# Shaping a minibinder to NADH-quinone oxidoreductase subunit E

A binder at this site has to cover a chemically mixed surface. A target helix and the loop after it present aromatic rings, small side chains and exposed backbone groups, while nearby strands and loops mix nonpolar patches with charges. Covering such a surface strips water from polar atoms, which then need new partners.

The target is NADH-quinone oxidoreductase subunit E from Alteromonadales, possibly a single domain of it. All structures and binding effects here are computational predictions, with no experimental measurements behind them.

Target sequence: MIANSKVKSIEQIISEIVEKKVGLPGALLPILHDIQHHFDYIPKKAIAIVAQGLQQTEAEIYGVITFYAHFQLNKPGRHIIEICRGEACQAMGSKALEKAIKSQLAVDFGQTTVDKNFTLEPVYCLGNCACSPSIKVADNVYGRMNSEKFAKLSEQLSLYKISLGEEL

Starting binder, 65 residues in two helices: SSEEEYELYKREYKILKNKFRKFREFAKWIAENGGKEDSERDLKVFLKVAKKFKKDLIKFFKKFS

Structure prediction before any mutation:
Amino acid sequence: MIANSKVKSIEQIISEIVEKKVGLPGALLPILHDIQHHFDYIPKKAIAIVAQGLQQTEAEIYGVITFYAHFQLNKPGRHIIEICRGEACQAMGSKALEKAIKSQLAVDFGQTTVDKNFTLEPVYCLGNCACSPSIKVADNVYGRMNSEKFAKLSEQLSLYKISLGEEL
Amino acid sequence: SSEEEYELYKREYKILKNKFRKFREFAKWIAENGGKEDSERDLKVFLKVAKKFKKDLIKFFKKFS
């Protein structure tokens, strides 16, 4: 069995990010932003790697992650479903859609389904007000969404799998 | 309107809950792992983060009380 040399480990990617920016004054925040941009969250393994690279304690790294609200330590699901909660969508029935989606997926906002396929997030402007209520999945905005359309969409997405650094 | 006010309250409350969850997980990690190299340094970090969360709590209650 031969490891695929084209696939970088999570640790290798994080180490490269740290090395690229370690020379900057105040490097910690840029490094954490780059890590989260790459993975969509901060892997917990990053805390030790960043601490060692910057010669800071793990508590200092974790403390900054906690201090700034936008950093996330939880891995998002394979598909992030953003439900529009803007006033136009609420006027067109997005509350009923939100309730139905939460029920179908058995999760609340900020949570990931047990099978790791979906994470729900709120959003307050998708730029699709004329076709509300809307949700967003990756780069696609789906207007005039209802419970039945969502059930079909989620089934299709569940059949599609994207592996991110997890072929071990 | 009172509906808009209630919806803002619910949104802000959920944001606060997420901040508290992150703080609780950090506090647990500190209790289990903190202070191995420099306990005073790590305590300062914890207190800084705790002060930030306290400030967020106070801001929330002033806005919605």

Each candidate carries several substitutions and is compared with the parent sequence, meaning the best design up to that point. Because substitutions come together, explanations of their separate effects are inferences.

## The target helix and its adjoining loop

The first candidate combines K14E, K19R and K22S in binder helix 1 and is far less likely to bind, by the model. In the parent sequence, Lys14 forms a salt bridge with target Asp108, Lys19 grazes target Ala69, and Lys22 hydrogen-bonds to the backbone of target Ile65, Tyr68, Ala69 and Phe71. Carbonyls at the end of a helix suit a lysine's ammonium group, and serine is probably too short to reach them. Glu14 also reverses a paired charge. The candidate has no reliable placement and is dropped.

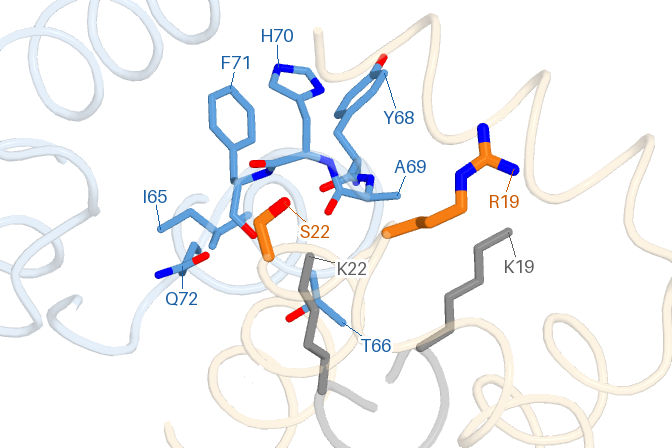
K22S and K19R, laid onto the parent's pose near target Ile65, Thr66, Tyr68, Ala69 and Phe71, with old side chains gray, new ones orange and target residues blue. The close-ups each come from a single predicted structure, whose polar contacts are dashed; a bond that most other predictions lack is treated as absent in the text.

With K22M, F26K and V45Q, the model again finds binding much less likely. Methionine has roughly the reach of Lys22 but cannot donate its hydrogen bonds. Binder Phe26 lies against target Tyr62, Gly63 and Thr66, where lysine would put a charge in place of a ring. Val45, on helix 2, loses the compact shape that meets target Glu60. No dependable pose emerges to separate these effects.

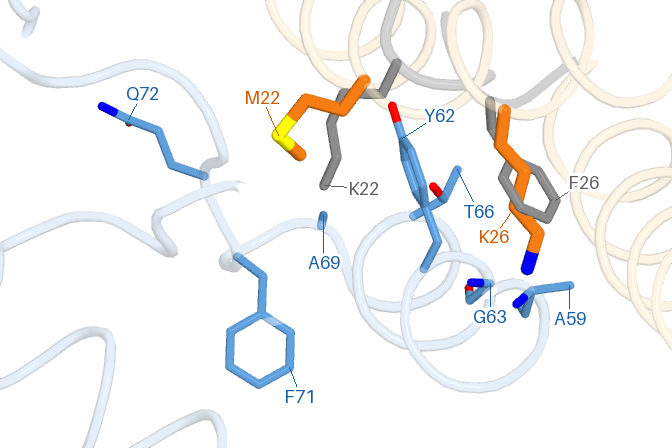
K22M and F26K on the parent's pose, with target Tyr62, Gly63, Thr66 and Phe71.

E7K, F26L and R41K make binding far less likely by the model, which cannot settle on a complex. Binder Glu7 has no steady partner to lose, while Arg41 pairs with target Glu60. Leucine keeps position 26 hydrophobic but may cover the space over target Gly63 less well than a flat ring. The starting design remains the parent sequence.

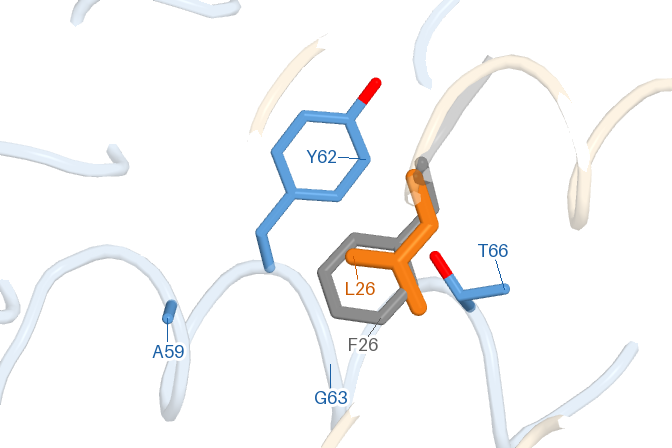
F26L, overlaid on the parent's pose beside target Ala59, Tyr62, Gly63 and Thr66.

## The strand patch and the helix end

Next come K14Y, N18K and R41K, and this candidate is more likely to bind, by the model. Binder Tyr14 gives up the salt bridge to target Asp108, rests against target Phe109 and Pro122, and hydrogen-bonds to Glu121 and the backbone of Gly110. A ring tipped with a hydroxyl suits this partly nonpolar, partly polar patch and plausibly drives the gain. Binder Lys18 only brushes Glu121, and Lys41 stays against target Glu60 without the arginine's salt bridge. All three substitutions enter the parent sequence.

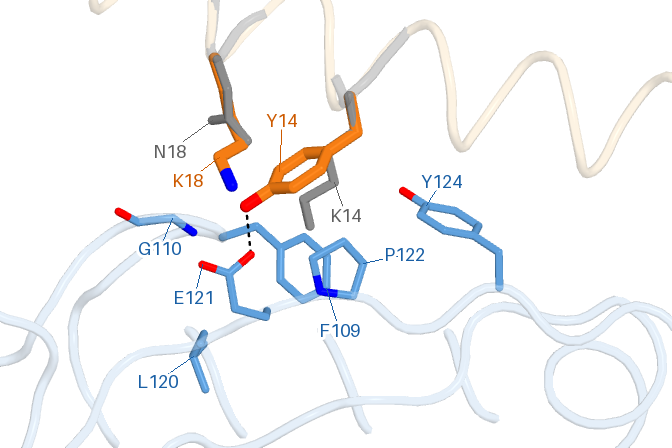
K14Y and N18K, with the old binder laid onto the new pose near target Phe109, Gly110, Glu121 and Pro122.

The model rates the candidate with K22D, E37D and K41E as much less likely to bind. Aspartate would bring negative charge to the target carbonyls that binder Lys22 serves, and Glu41 would face target Glu60. Position 37, in the binder's loop, stays acidic near target Glu58. Repulsion is a reasonable explanation, although there is no trustworthy pose to confirm it.

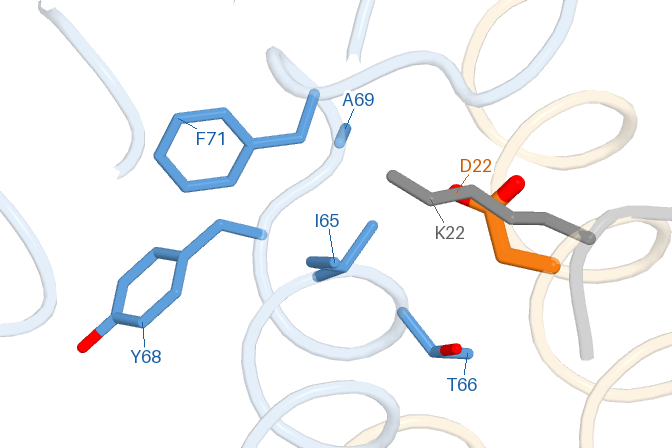
K22D on the parent's pose, facing target Ile65, Thr66, Tyr68, Ala69 and Phe71.

After E7D, K22T and E37K, binding is also far less likely by the model, and the placement is uncertain. Binder Glu7 only skims target Arg85 and Tyr124, and Lys37 would remove a like-charge pairing with target Glu58. That leaves Thr22 as the main suspect: like serine, it is polar but lacks lysine's length and charge. The parent sequence is unchanged.

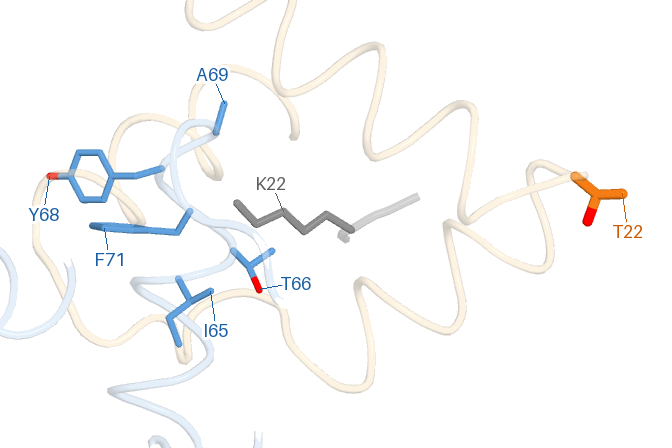
K22T, placed on the parent's pose among target Ile65, Thr66, Tyr68, Ala69 and Phe71.

## Aromatic contacts along the site

W29F, A50G and F53L yield a candidate that the model considers more likely to bind. Near the end of helix 1, Phe29 keeps the tryptophan's contacts with target Glu58, Ala59 and Tyr62, so a smaller ring appears sufficient. On helix 2, Leu53 reaches target Phe67, where the phenylalanine had no steady contact. Position 50 stays off the interface.

Elsewhere, binder Glu3 and Glu7 gain salt bridges with target Lys95 and Arg85, respectively, while binder Phe26 leaves Thr66 and Lys41 leaves Glu60. A small shift in seating may therefore contribute. This candidate becomes the parent sequence.

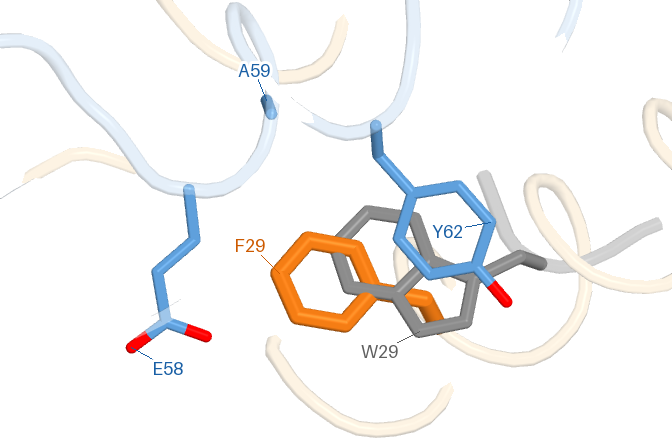
W29F beside target Glu58, Ala59 and Tyr62.

A candidate bearing K18L, F29I and K52V is much less likely to bind, according to the model. Binder Ile29 keeps target Tyr62 but loses Glu58 and Ala59, suggesting that a branched side chain covers less of this surface than either ring. Leu18 loses the lysine's faint contacts. Val52 still meets target Phe67, but binder Lys19 and Leu53 no longer lie against that ring. These substitutions are discarded.

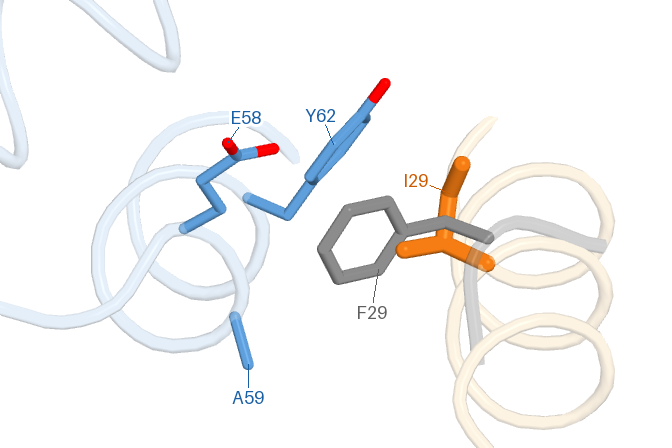
F29I with target Glu58, Ala59 and Tyr62.

For E7M, F23A and F26Q, the modelled likelihood of binding falls sharply, with no credible pose. Methionine cannot keep binder Glu7's salt bridge to target Arg85 or its hydrogen bond to Gln90. Ala23 removes a ring from target Thr66, and Gln26 puts a polar amide over Ala59, Tyr62 and Gly63. Losing neighboring phenylalanines probably hollows out the nonpolar center of the interface.

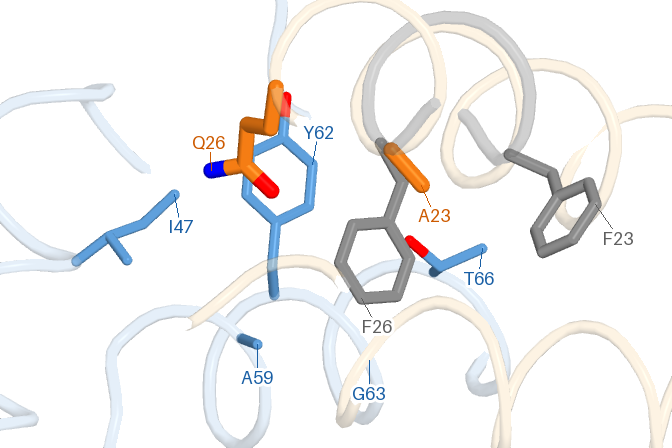
F26Q and F23A on the parent's pose, near target Ala59, Tyr62, Gly63 and Thr66.

Y14N, K52Q and L53F together leave the binder far less likely to bind, by the model. Binder Asn14 merely grazes target Tyr124, and the tyrosine's contacts with Phe109, Gly110, Glu121 and Pro122 are gone. Gln52 holds on to target Phe67, but the restored Phe53 does not. The result is consistent with a role for both Tyr14 and Leu53, which stay in the parent sequence.

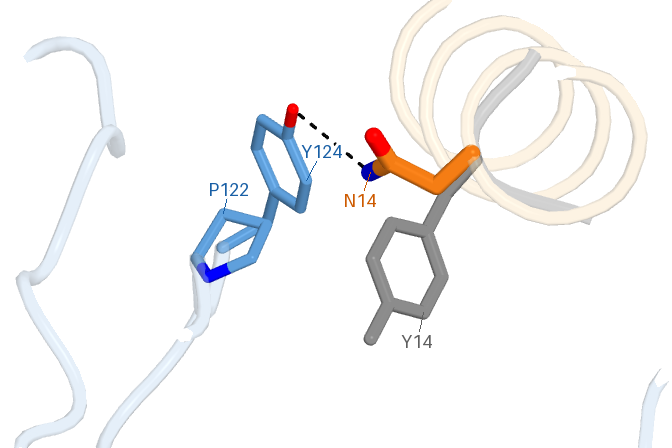
Y14N, with the old binder laid onto the new pose near target Pro122 and Tyr124.

The set Y14A, I15S and K19E is likewise much less likely to bind in the model, which finds no convincing placement. Alanine cannot span the patch that binder Tyr14 covers, while Ile15 has only a glancing contact with target Ala69 to lose. Binder Lys19 now lies along target Phe67 and Ala69 and hydrogen-bonds to the Phe67 backbone. Glutamate cannot donate that bond, so it may add to the loss.

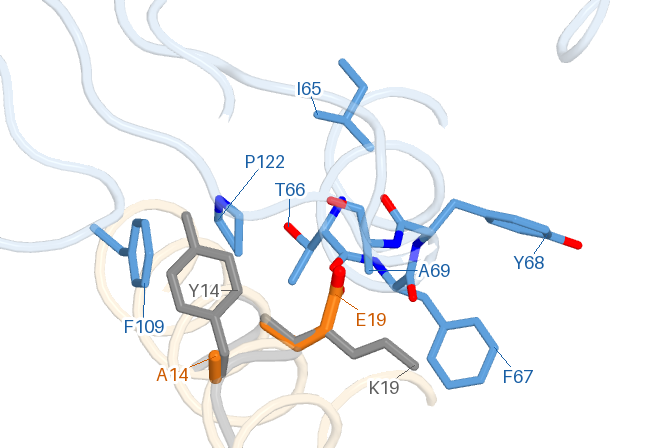
Y14A and K19E on the parent's pose, with target Phe67, Ala69, Phe109 and Pro122.

## The charged rim and the central face

With E7I, K10E and F60L, the binder is more likely to bind, by the model. Early in helix 1, Ile7 trades the glutamate's bonds to target Arg85 and Gln90 for close contact with Gly86, Glu87 and Tyr124. Binder Glu10 takes over the Arg85 salt bridge and also lies against Tyr124. The pair appears to add nonpolar coverage while keeping the arginine paired, though binder Glu3 loses its bridge to target Lys95. Position 60 has no steady target contact before or after. All three are carried into the parent sequence.

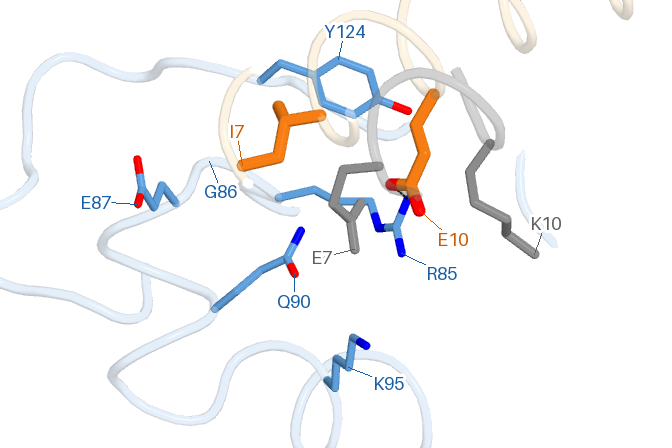
E7I and K10E near target Arg85, Gly86, Glu87, Gln90 and Tyr124.

By the model, K19D, F23W and L53R make binding far less likely, and the pose is unresolved. Asp19 cannot replace the lysine's hydrogen bond to the backbone of target Phe67. Trp23 may crowd target Thr66, and Arg53 brings charge to a nonpolar contact with Phe67. Any of these could disturb the same short stretch of target helix.

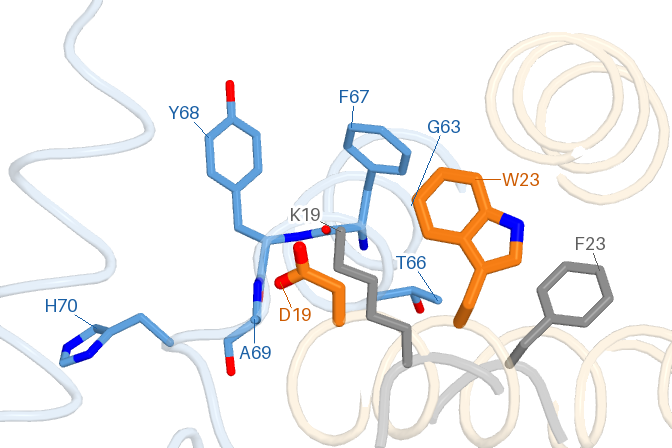
K19D and F23W, laid onto the parent's pose by target Thr66, Phe67, Tyr68 and Ala69.

Combining K19D with R21E and F26Y also gives a candidate that the model finds much less likely to bind. Binder Arg21 only brushes target Phe109 and Gly110. Tyr26 keeps a ring, but its hydroxyl may lack room or a partner near target Ala59 and Tyr62. Without a reliable pose, and with the Lys19 hydrogen bond again removed, the tyrosine cannot be singled out.

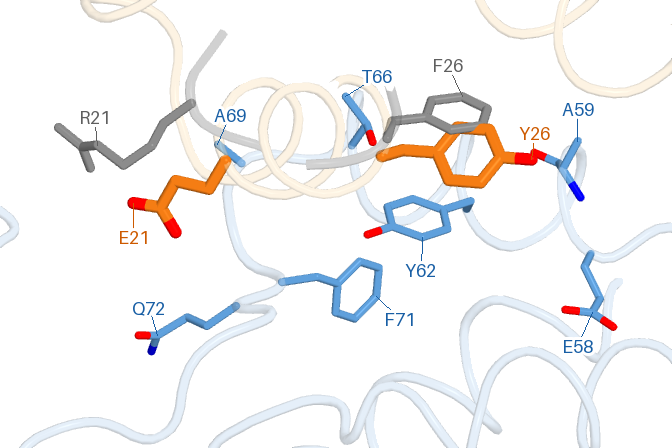
F26Y and R21E on the parent's pose, with target Ala59, Tyr62, Thr66 and Phe71.

E3Q, R11V and D56Y bring a large drop in the modelled likelihood of binding, and no pose holds up. Gln3 should relieve repulsion from target Glu87, and binder Asp56 has only a marginal contact with target Phe67. Valine may be too short to replace binder Arg11 against target Tyr124, but the contacts do not clearly explain so large a loss.

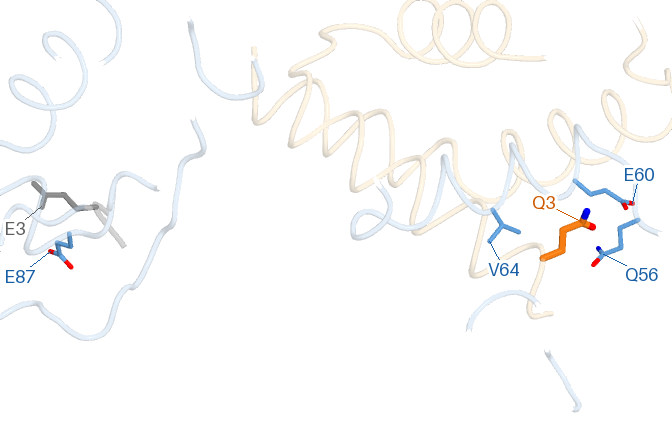
E3Q on the parent's pose, with target Gln56, Glu60, Val64 and Glu87 drawn.

The candidate with S1R, K22W and L53M is less likely to bind, by the model. Binder Trp22 spreads over target Ile42, Tyr62, Ile65, Thr66, Gln72 and Leu73, but of the lysine's backbone hydrogen bonds it keeps only that to Phe71. Met53 slips off target Phe67, Arg1 has no steady partner, and binder Lys19, Val45 and Val49 lose contacts. The added nonpolar surface seems not to repay these losses, and the parent sequence stands.

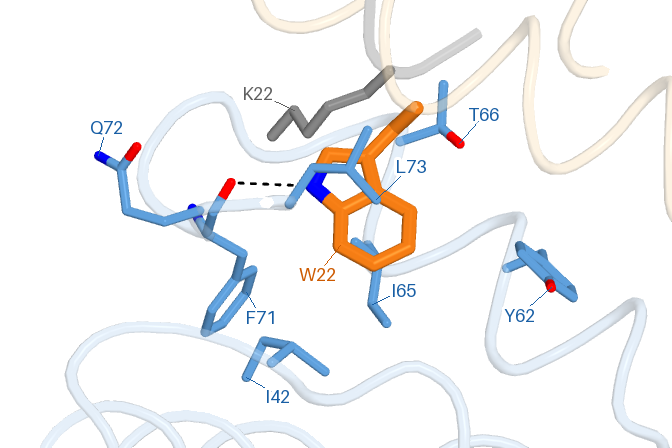
K22W among target Ile42, Tyr62, Ile65, Thr66, Phe71, Gln72 and Leu73.

## What this target wants from a binder

The best design carries E7I, K10E, K14Y, N18K, W29F, R41K, A50G, F53L and F60L. By the model, it is far more likely to bind than the starting design, and its predicted interface is confident.

Final sequence: SSEEEYILYEREYYILKKKFRKFREFAKFIAENGGKEDSEKDLKVFLKVGKKLKKDLIKLFKKFS

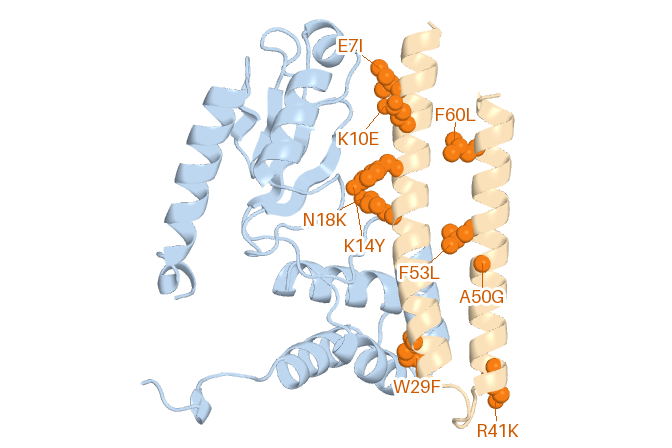
The final complex, with the target pale blue, the binder pale orange and side chains that differ from the start as orange spheres.

The predictions favor long, positive hydrogen-bond donors at the end of the target helix: binder Lys22 for the backbone from Ile65 to Phe71, and Lys19 for that of Phe67. Along that helix, they favor phenylalanine at binder positions 23 and 26, an aromatic ring at 29, and leucine at 53 against target Phe67.

On the neighboring patch, the favored binder residues are Tyr14 against target Phe109 and Pro122, nonpolar Ile7 and long Arg11 against Tyr124, and acidic Glu10 beside Arg85.

The predictions argue against acids at binder positions 19 and 22, short or purely nonpolar side chains at 22, small residues at 14, and giving up the rings at 23, 26 or 29. Every candidate that replaces Lys19, Lys22 or Phe26 fares worse, though always alongside other substitutions, so these are the positions to preserve first.